Mutating a nanobody against a Methanosarcinales DUF5678 protein

The target is the DUF5678 domain-containing protein from a Methanosarcinales archaeon: MNDLEWFKEHLAQLREKYASKLVAILNGEIIAVGDDLEEVARIIERKKRAGEIKGTPYTGRVGDDIAAVHIPSVYV

The starting nanobody, numbered sequentially along its chain, is the first reference: QVQLQESGGGLVQAGGSLRLSCAASGTFLSLSLRGWYRQAPGKEREFVATIRRSGITKYADSVKGRFTISRDNAKNTVYLQMNSLKPEDTAVYYCAVLFPTTDDDDDAVDYWGQGTQVTVSS

Here is the predicted structure of the unmutated complex.
């Protein structure tokens, strides 16, 4: 299950804990929470530099249309 | 809700070892991290270790190199292997379920276990 599918599957629980927040998901884990994209991106970048995470997270806003808030991953 | 059950505490001589276990059940576990905290008499509860579902760990400096946190995701159980125990490690040990916050360096504990006593004699 990819991280977008994980986000959708857990959206009810996310709404209870993280209403109106952006959450970044990597391998079925919440690795960042923030109020805006810049805050979440900063946390993700810090964790990548520190070696705490590997790969590209999915970021979604809890309670909004998923397509409208998606942070594009790097495509190669 | 979340229920946590610790086991494995007891009395041990300095230099000895103990292994704590914490079984978890309930909702929200897939959103969470697991951890261990401890509270000595007259002190505030303090961080010991956390582990993510991925296996990435974090330790308090006072236990680094002596304690190892691990998890079995299939059993929803976390362990704390405590080696080279010192009298200063004497405390009630609590397992915890934590959820990430908007503060990059800080996760909040939402659920605590009942605690298990660890006593290290000299």

Nothing here comes from an assay; every structure and every effect on binding is a model's prediction.

1. Q: In the binder, CDR1 Phe28 rests against target Gln13 and Glu16, while CDR3 Asp104 contacts target Ile43 and forms a salt bridge with Arg46. I need a binder at least as good as the reference. Does Phe28Ser with Asp104Val clear that bar?

A: No, it is predicted to fall short. The model cannot place the mutant reliably. Lost aromatic packing or the lost charge pair could be responsible.

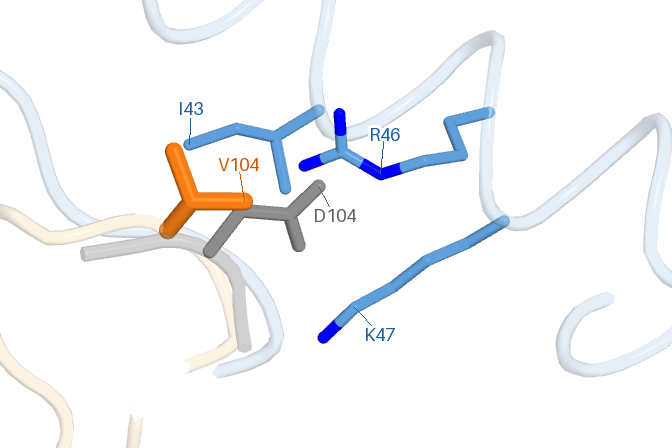
Asp104Val near target Ile43, Arg46 and Lys47, with the old side chain gray, the new one orange and target residues blue. Throughout, dashed lines are the polar contacts of just the one model drawn; a bond that most other predictions lack is treated as absent in the text.

2. Q: The binder's CDR2 Arg53 makes a backbone hydrogen bond to target Glu29. Will Arg53His let it engage the target more strongly?

A: No, less strongly, the model predicts, and the pose is uncertain. Histidine keeps the backbone groups, so arginine's length or charge may matter.

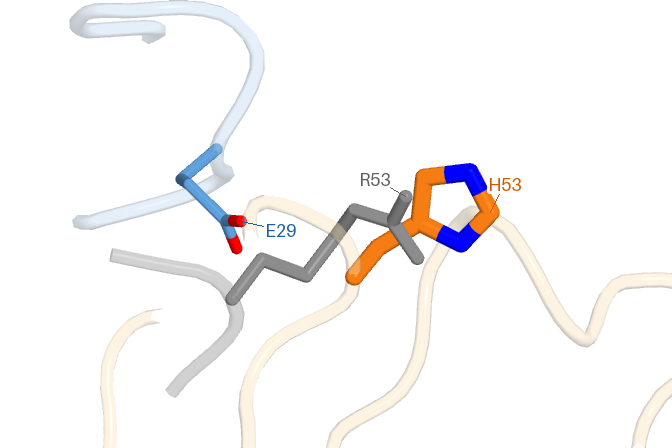
Arg53His near target Glu29.

3. Q: In CDR3, Thr102 lies against target Lys21 and Val33, and Asp104 pairs with target Arg46. What happens if we go with Thr102Phe and Asp104Ala?

A: Predicted binding gets weaker, with no dependable pose. The ring may crowd the target, and alanine cannot form a salt bridge, but these effects cannot be separated.

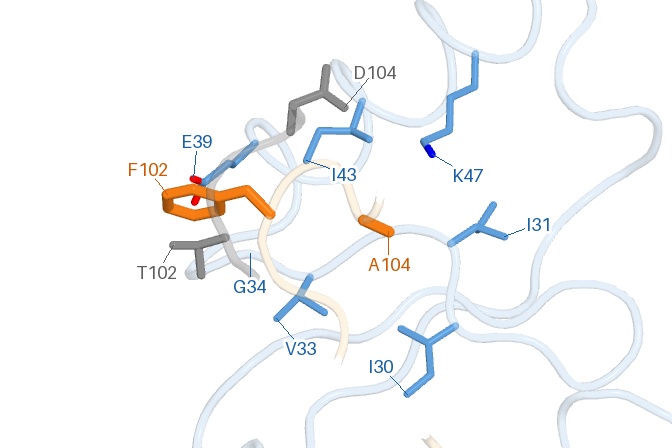
Thr102Phe and Asp104Ala near target Val33, Gly34, Glu39 and Ile43.

4. Q: CDR3 Pro100 touches target Ile30 and bonds through its backbone to Tyr18; binder Asp104 pairs with target Arg46. True or false: Pro100Ile with Asp104Pro would outperform the reference.

A: False, it is expected to underperform, and its placement is unclear. Removing one proline and adding another may reshape the loop.

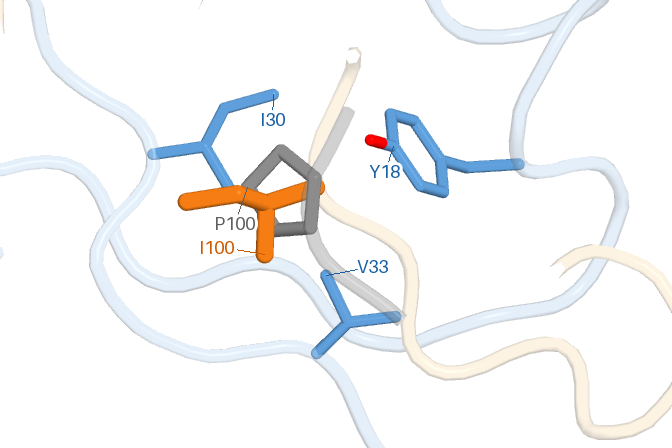
Pro100Ile, laid onto the earlier pose, near target Tyr18, Ile30 and Val33.

5. Q: Binder Arg53 still has its backbone bond to target Glu29. True or false: Arg53Tyr would boost affinity.

A: False; predicted affinity goes down, without a trustworthy pose. As with histidine, a ring seems a poor substitute for a flexible, positive side chain beside this acidic residue.

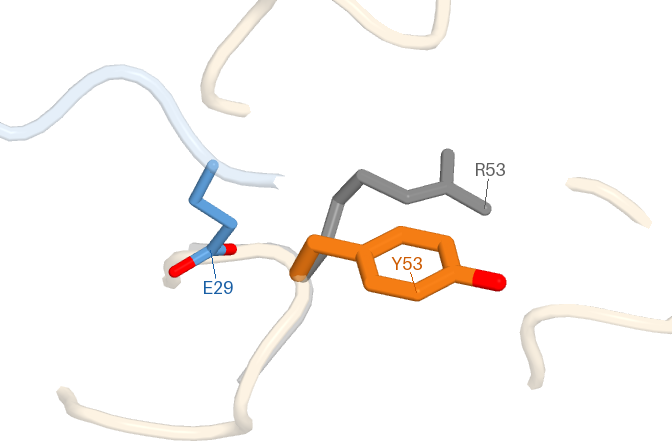
Arg53Tyr near target Glu29.

6. Q: CDR1 Ser32 has no steady contact with the target. After Ser32Ala, how well does this binder bind?

A: Probably less well than before, and the model settles on no pose. Target contacts do not explain this; the hydroxyl may support the binder's own loop.

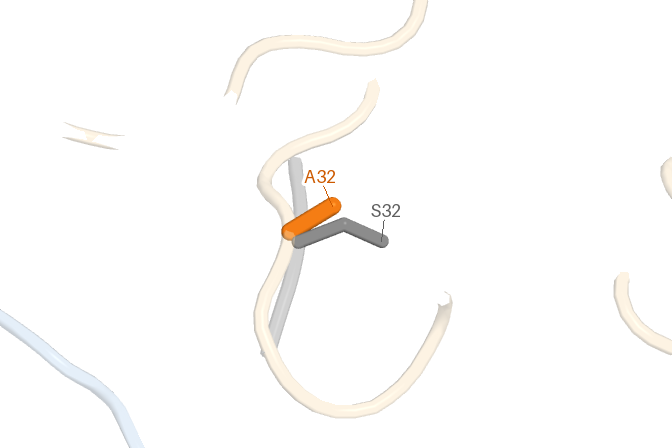
Ser32Ala, with no target residue close enough to draw.

7. Q: CDR2 Arg52 leans on target Glu29 but sits near the similarly charged Lys47. Is the Arg52Ser mutant at least as good as the reference?

A: Yes, it roughly matches it in the prediction. Ser52 hydrogen-bonds to target Glu29, while binder Arg53 loses its bond there. Gains and losses plausibly cancel, and Arg52 stays.

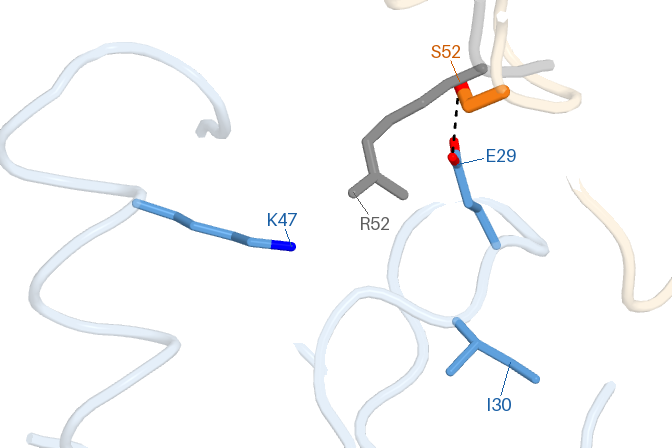
Arg52Ser near target Glu29, Ile30 and Lys47.

8. Q: CDR3 Asp103 makes no lasting target contact. Will Asp103Gly let the binder engage more strongly?

A: Yes, more strongly, by the model's estimate. Gly103 forms a backbone-to-backbone hydrogen bond with Val33 on the target's strand, and binder Thr102 gains contact with target Gly34. Losing the side chain probably lets the loop approach the strand. This mutant becomes the reference.

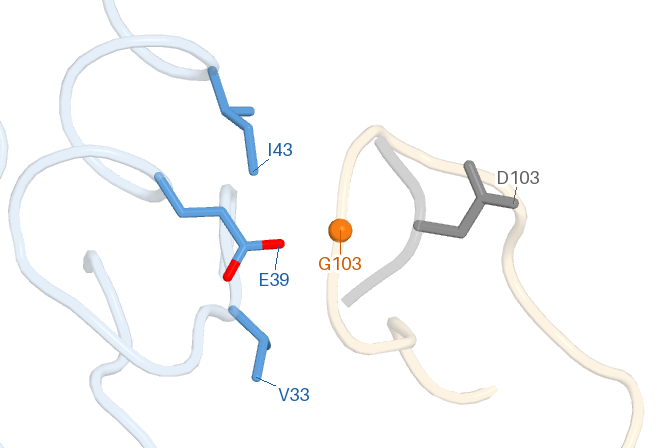
Asp103Gly near target Val33, Glu39 and Ile43.

9. Q: Binder Arg52 contacts target Glu29, and Gly103 holds the backbone bond to target Val33. What happens with Arg52Ile and Gly103Leu?

A: Predicted binding gets much weaker, and no reliable pose emerges. Leucine may obstruct the close backbone approach, though isoleucine, which offers target Glu29 no polar partner, could also contribute.

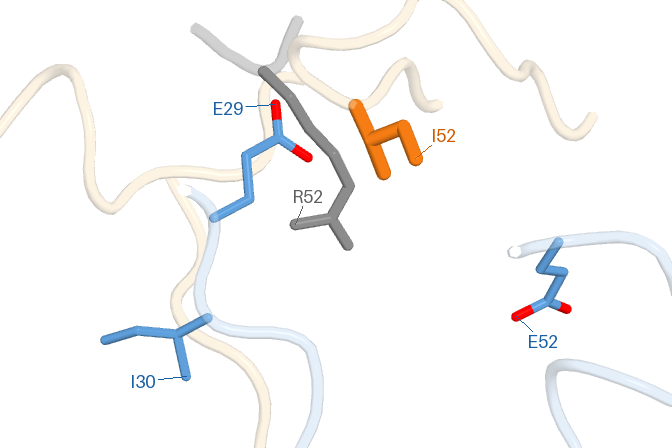
Arg52Ile near target Glu29, Ile30 and Glu52.

10. Q: CDR3 Asp105 has no consistent target partner. True or false: Asp105Pro would outperform the reference.

A: False, it is predicted to underperform badly, with its position on the target unresolved. Proline restricts the backbone and removes its amide hydrogen, which may prevent a shape this loop needs.

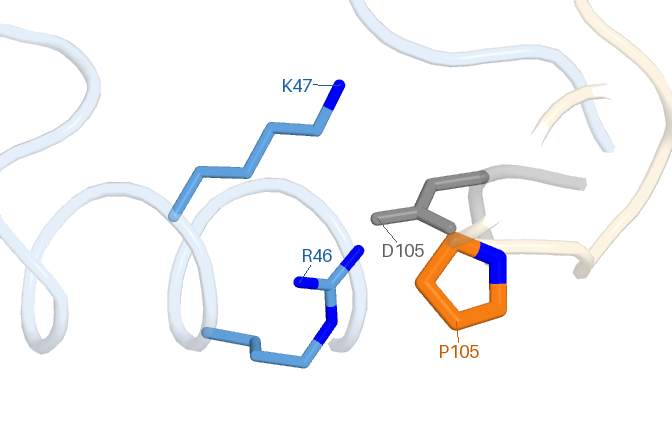
Asp105Pro near target Arg46 and Lys47.

11. Q: Binder Phe28 touches target Gln13 and Glu16, and Thr102 touches target Gly34. True or false: Phe28Ile with Thr102Pro would boost affinity.

A: True, predicted affinity goes up greatly. The pose shifts: Ile28 keeps contact with target Gln13, and Pro102 nestles against target Tyr18, Lys21 and Val33. Binder Leu31 gains a backbone bond with target Ile30, and Arg52 bonds to the backbone of target Glu52, while binder Ser30 and Ser54 each lose a hydrogen bond. Proline may steady CDR3 and isoleucine may fit the helix better, but neither is tested alone. Both enter the reference.

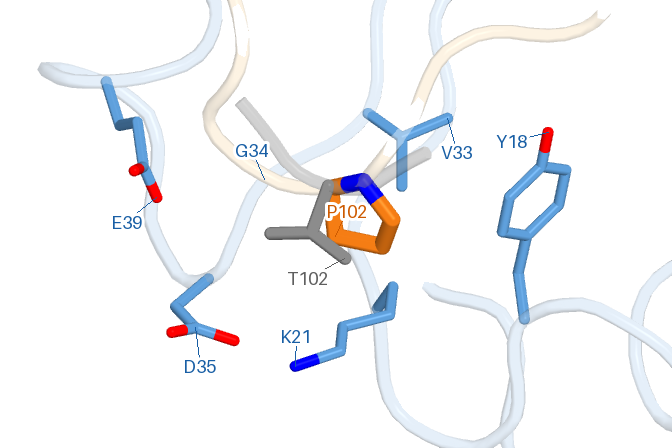
Thr102Pro near target Tyr18, Lys21, Val33 and Gly34.

12. Q: Binder Asp105 now lies against target Arg46, with a salt bridge and a backbone hydrogen bond. After Asp105Gly, how well does it bind?

A: Probably about as well as before, according to the model. Backbone bonds from Gly105 to target Lys47 and from binder Asp104 to target Arg46 may offset the lost bridge and some lost contacts at binder Pro100 and Pro102. The reference is unchanged.

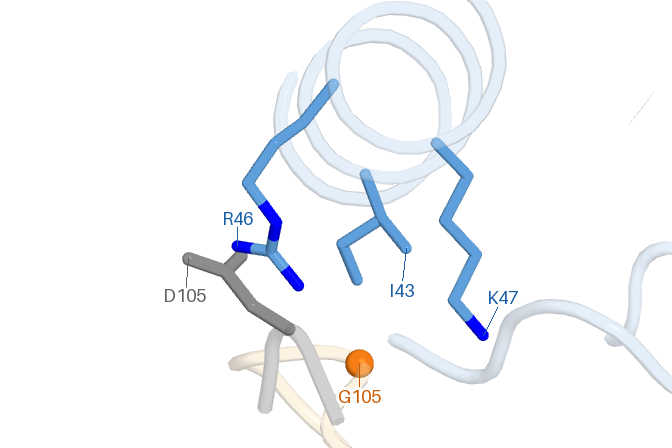
Asp105Gly near target Ile43, Arg46 and Lys47.

13. Q: CDR1 Leu33 only grazes target Glu29, whereas binder Pro100 covers the target strand from Ile30 to Val33 and bonds to Tyr18. Does Leu33Phe with Pro100Thr at least equal the reference?

A: No, it is predicted to fall far short, and cannot be placed with confidence. Threonine may fit this nonpolar patch poorly, or phenylalanine may disturb CDR1.

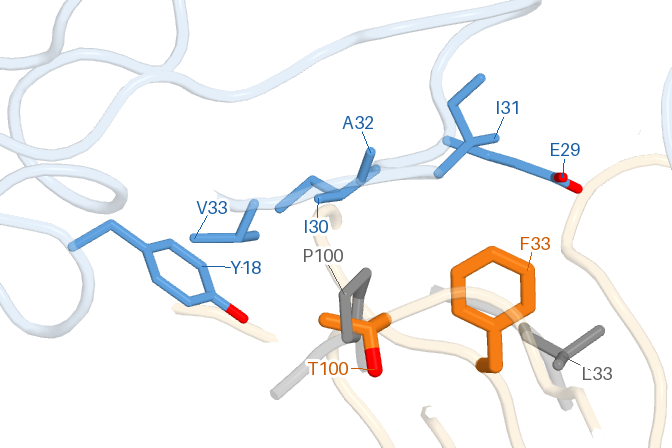
Pro100Thr and Leu33Phe near target Tyr18 and the strand from Glu29 to Val33.

14. Q: CDR1 Leu31 contacts target His10, Gly28 and Ile30, and pairs with the Ile30 backbone. Will Leu31Ile strengthen engagement?

A: No, it is expected to bind about as strongly. In a shifted pose, Ile31 meets target Trp6, His10, Gln13, Leu14, Tyr18 and Ile30, but lacks the backbone pairing. Binder Ser54 gains bonds to target Glu29, while Ser30 and Arg52 lose bonds. The pocket seems to accept either aliphatic shape, and Leu31 stays.

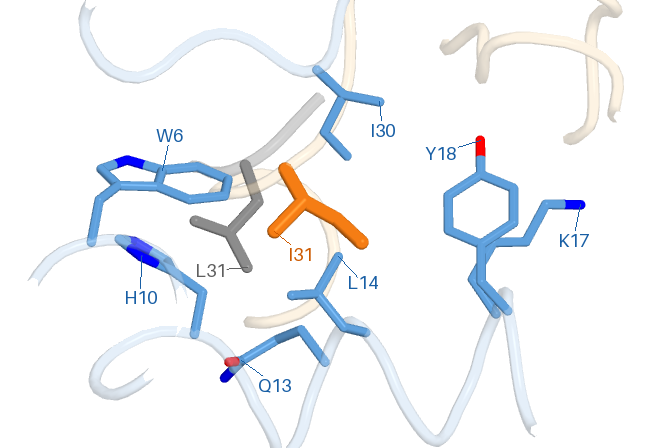
Leu31Ile, with the old binder laid onto the new pose, near target Trp6, His10, Leu14 and Ile30.

15. Q: Binder Pro100 covers the target strand, and Asp105 pairs with target Arg46. What happens if we choose Pro100Ser and Asp105Tyr?

A: Predicted binding weakens sharply, leaving the pose in doubt. Since glycine is tolerated at 105, losing that charge is an unlikely sole cause; tyrosine's bulk or the missing proline is more plausible.

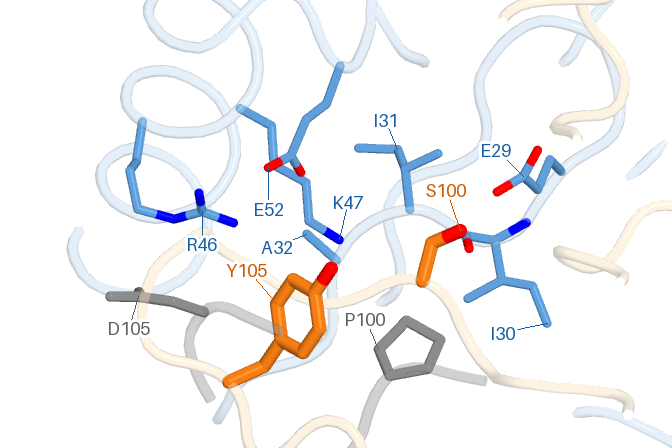
Pro100Ser and Asp105Tyr, laid onto the earlier pose, near target Ile30, Ile31, Arg46 and Lys47.

16. Q: Binder Asp104 now just brushes target Ile43, while Asp105 pairs with target Arg46. True or false: Asp104Ser with Asp105Gly would outperform the reference.

A: True, it is predicted to outperform it. The Ser104 and Gly105 backbones bond to target Arg46 and Lys47 respectively, and binder Ile28 reaches target Leu14, though binder Pro100 loses its bond to target Tyr18. Asp105Gly alone ties and gives similar backbone bonds, so serine appears to make the difference in this setting, perhaps by easing charge crowding in an acidic loop. Both mutations are kept.

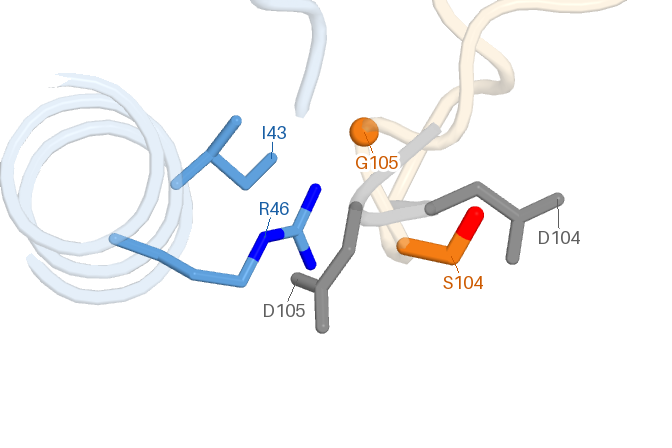
Asp104Ser and Asp105Gly near target Ile43 and Arg46.

17. Q: Binder Ile28 sits against target Gln13, Leu14 and Ile30. Binder Arg53 lies along target Trp6 and Gly28 and bonds through its backbone to Glu29. True or false: Ile28Lys with Arg53Ile would raise affinity.

A: False; computed affinity drops. Lys28 hardly reaches target His10, and Ile53 only skims target Asn27 and Glu29. Binder Leu31 loses target Trp6 and His10, although binder Leu29 picks up target Trp6 and Gln13. Lysine may dislike the nonpolar patch, and isoleucine may lack arginine's reach.

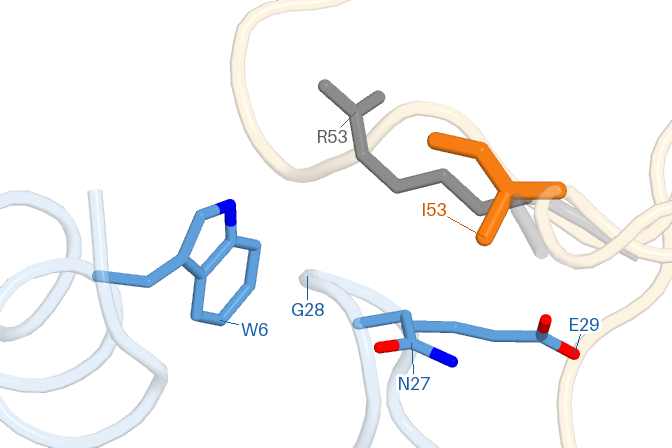
Arg53Ile near target Trp6, Asn27, Gly28 and Glu29.

18. Q: Binder Ser32 has slight contact with target Glu29, and CDR3 Asp110 forms a salt bridge with target Lys17. After Ser32Phe and Asp110Gly, how well does it bind?

A: Probably far less well, the model suggests. Phe32 reaches target Tyr18 and Ile30, but binder Phe99 loses target Ile30, binder Thr27 loses its packing against target Gln13, and Gly110 has no stable partner. The ring may displace useful packing, and the lost salt bridge may add to the cost.

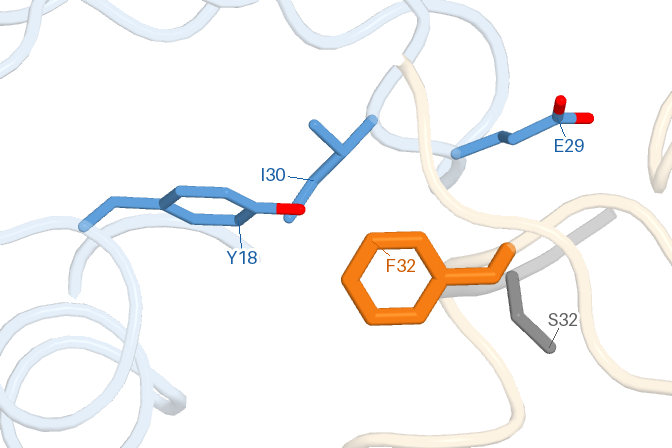
Ser32Phe near target Tyr18, Glu29 and Ile30.

The best design is mutant 16, which carries Phe28Ile, Thr102Pro, Asp103Gly, Asp104Ser and Asp105Gly and is predicted to bind far better than the start, in a confidently modelled pose: QVQLQESGGGLVQAGGSLRLSCAASGTILSLSLRGWYRQAPGKEREFVATIRRSGITKYADSVKGRFTISRDNAKNTVYLQMNSLKPEDTAVYYCAVLFPTPGSGDDAVDYWGQGTQVTVSS

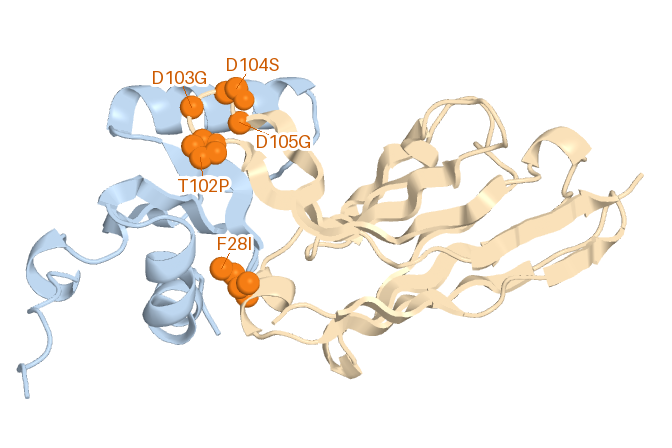
The final complex, with the target pale blue, the binder pale orange and side chains that differ from the start as orange spheres.

For this target, the predictions favor aliphatic side chains at binder positions 28 and 31, between the target's first helix and its Ile30. Along the target strand they favor binder Phe99, Pro100 and Pro102 for nonpolar packing, then Gly103 for backbone pairing with target Val33. Small residues at binder 104 and 105 bring backbone to target Arg46 and Lys47, while binder Asp106, Asp107 and Asp110 pair with target Arg46, Lys47 and Lys17 respectively. Beside target Glu29, the binder does best with Arg53 and with arginine or serine at 52.

The predictions argue against rings at binder 53, proline at 105 and alanine at 32. Replacing binder Pro100 or Asp110, or adding bulk at 32 or 103, also looks risky, though that evidence comes only from paired mutations.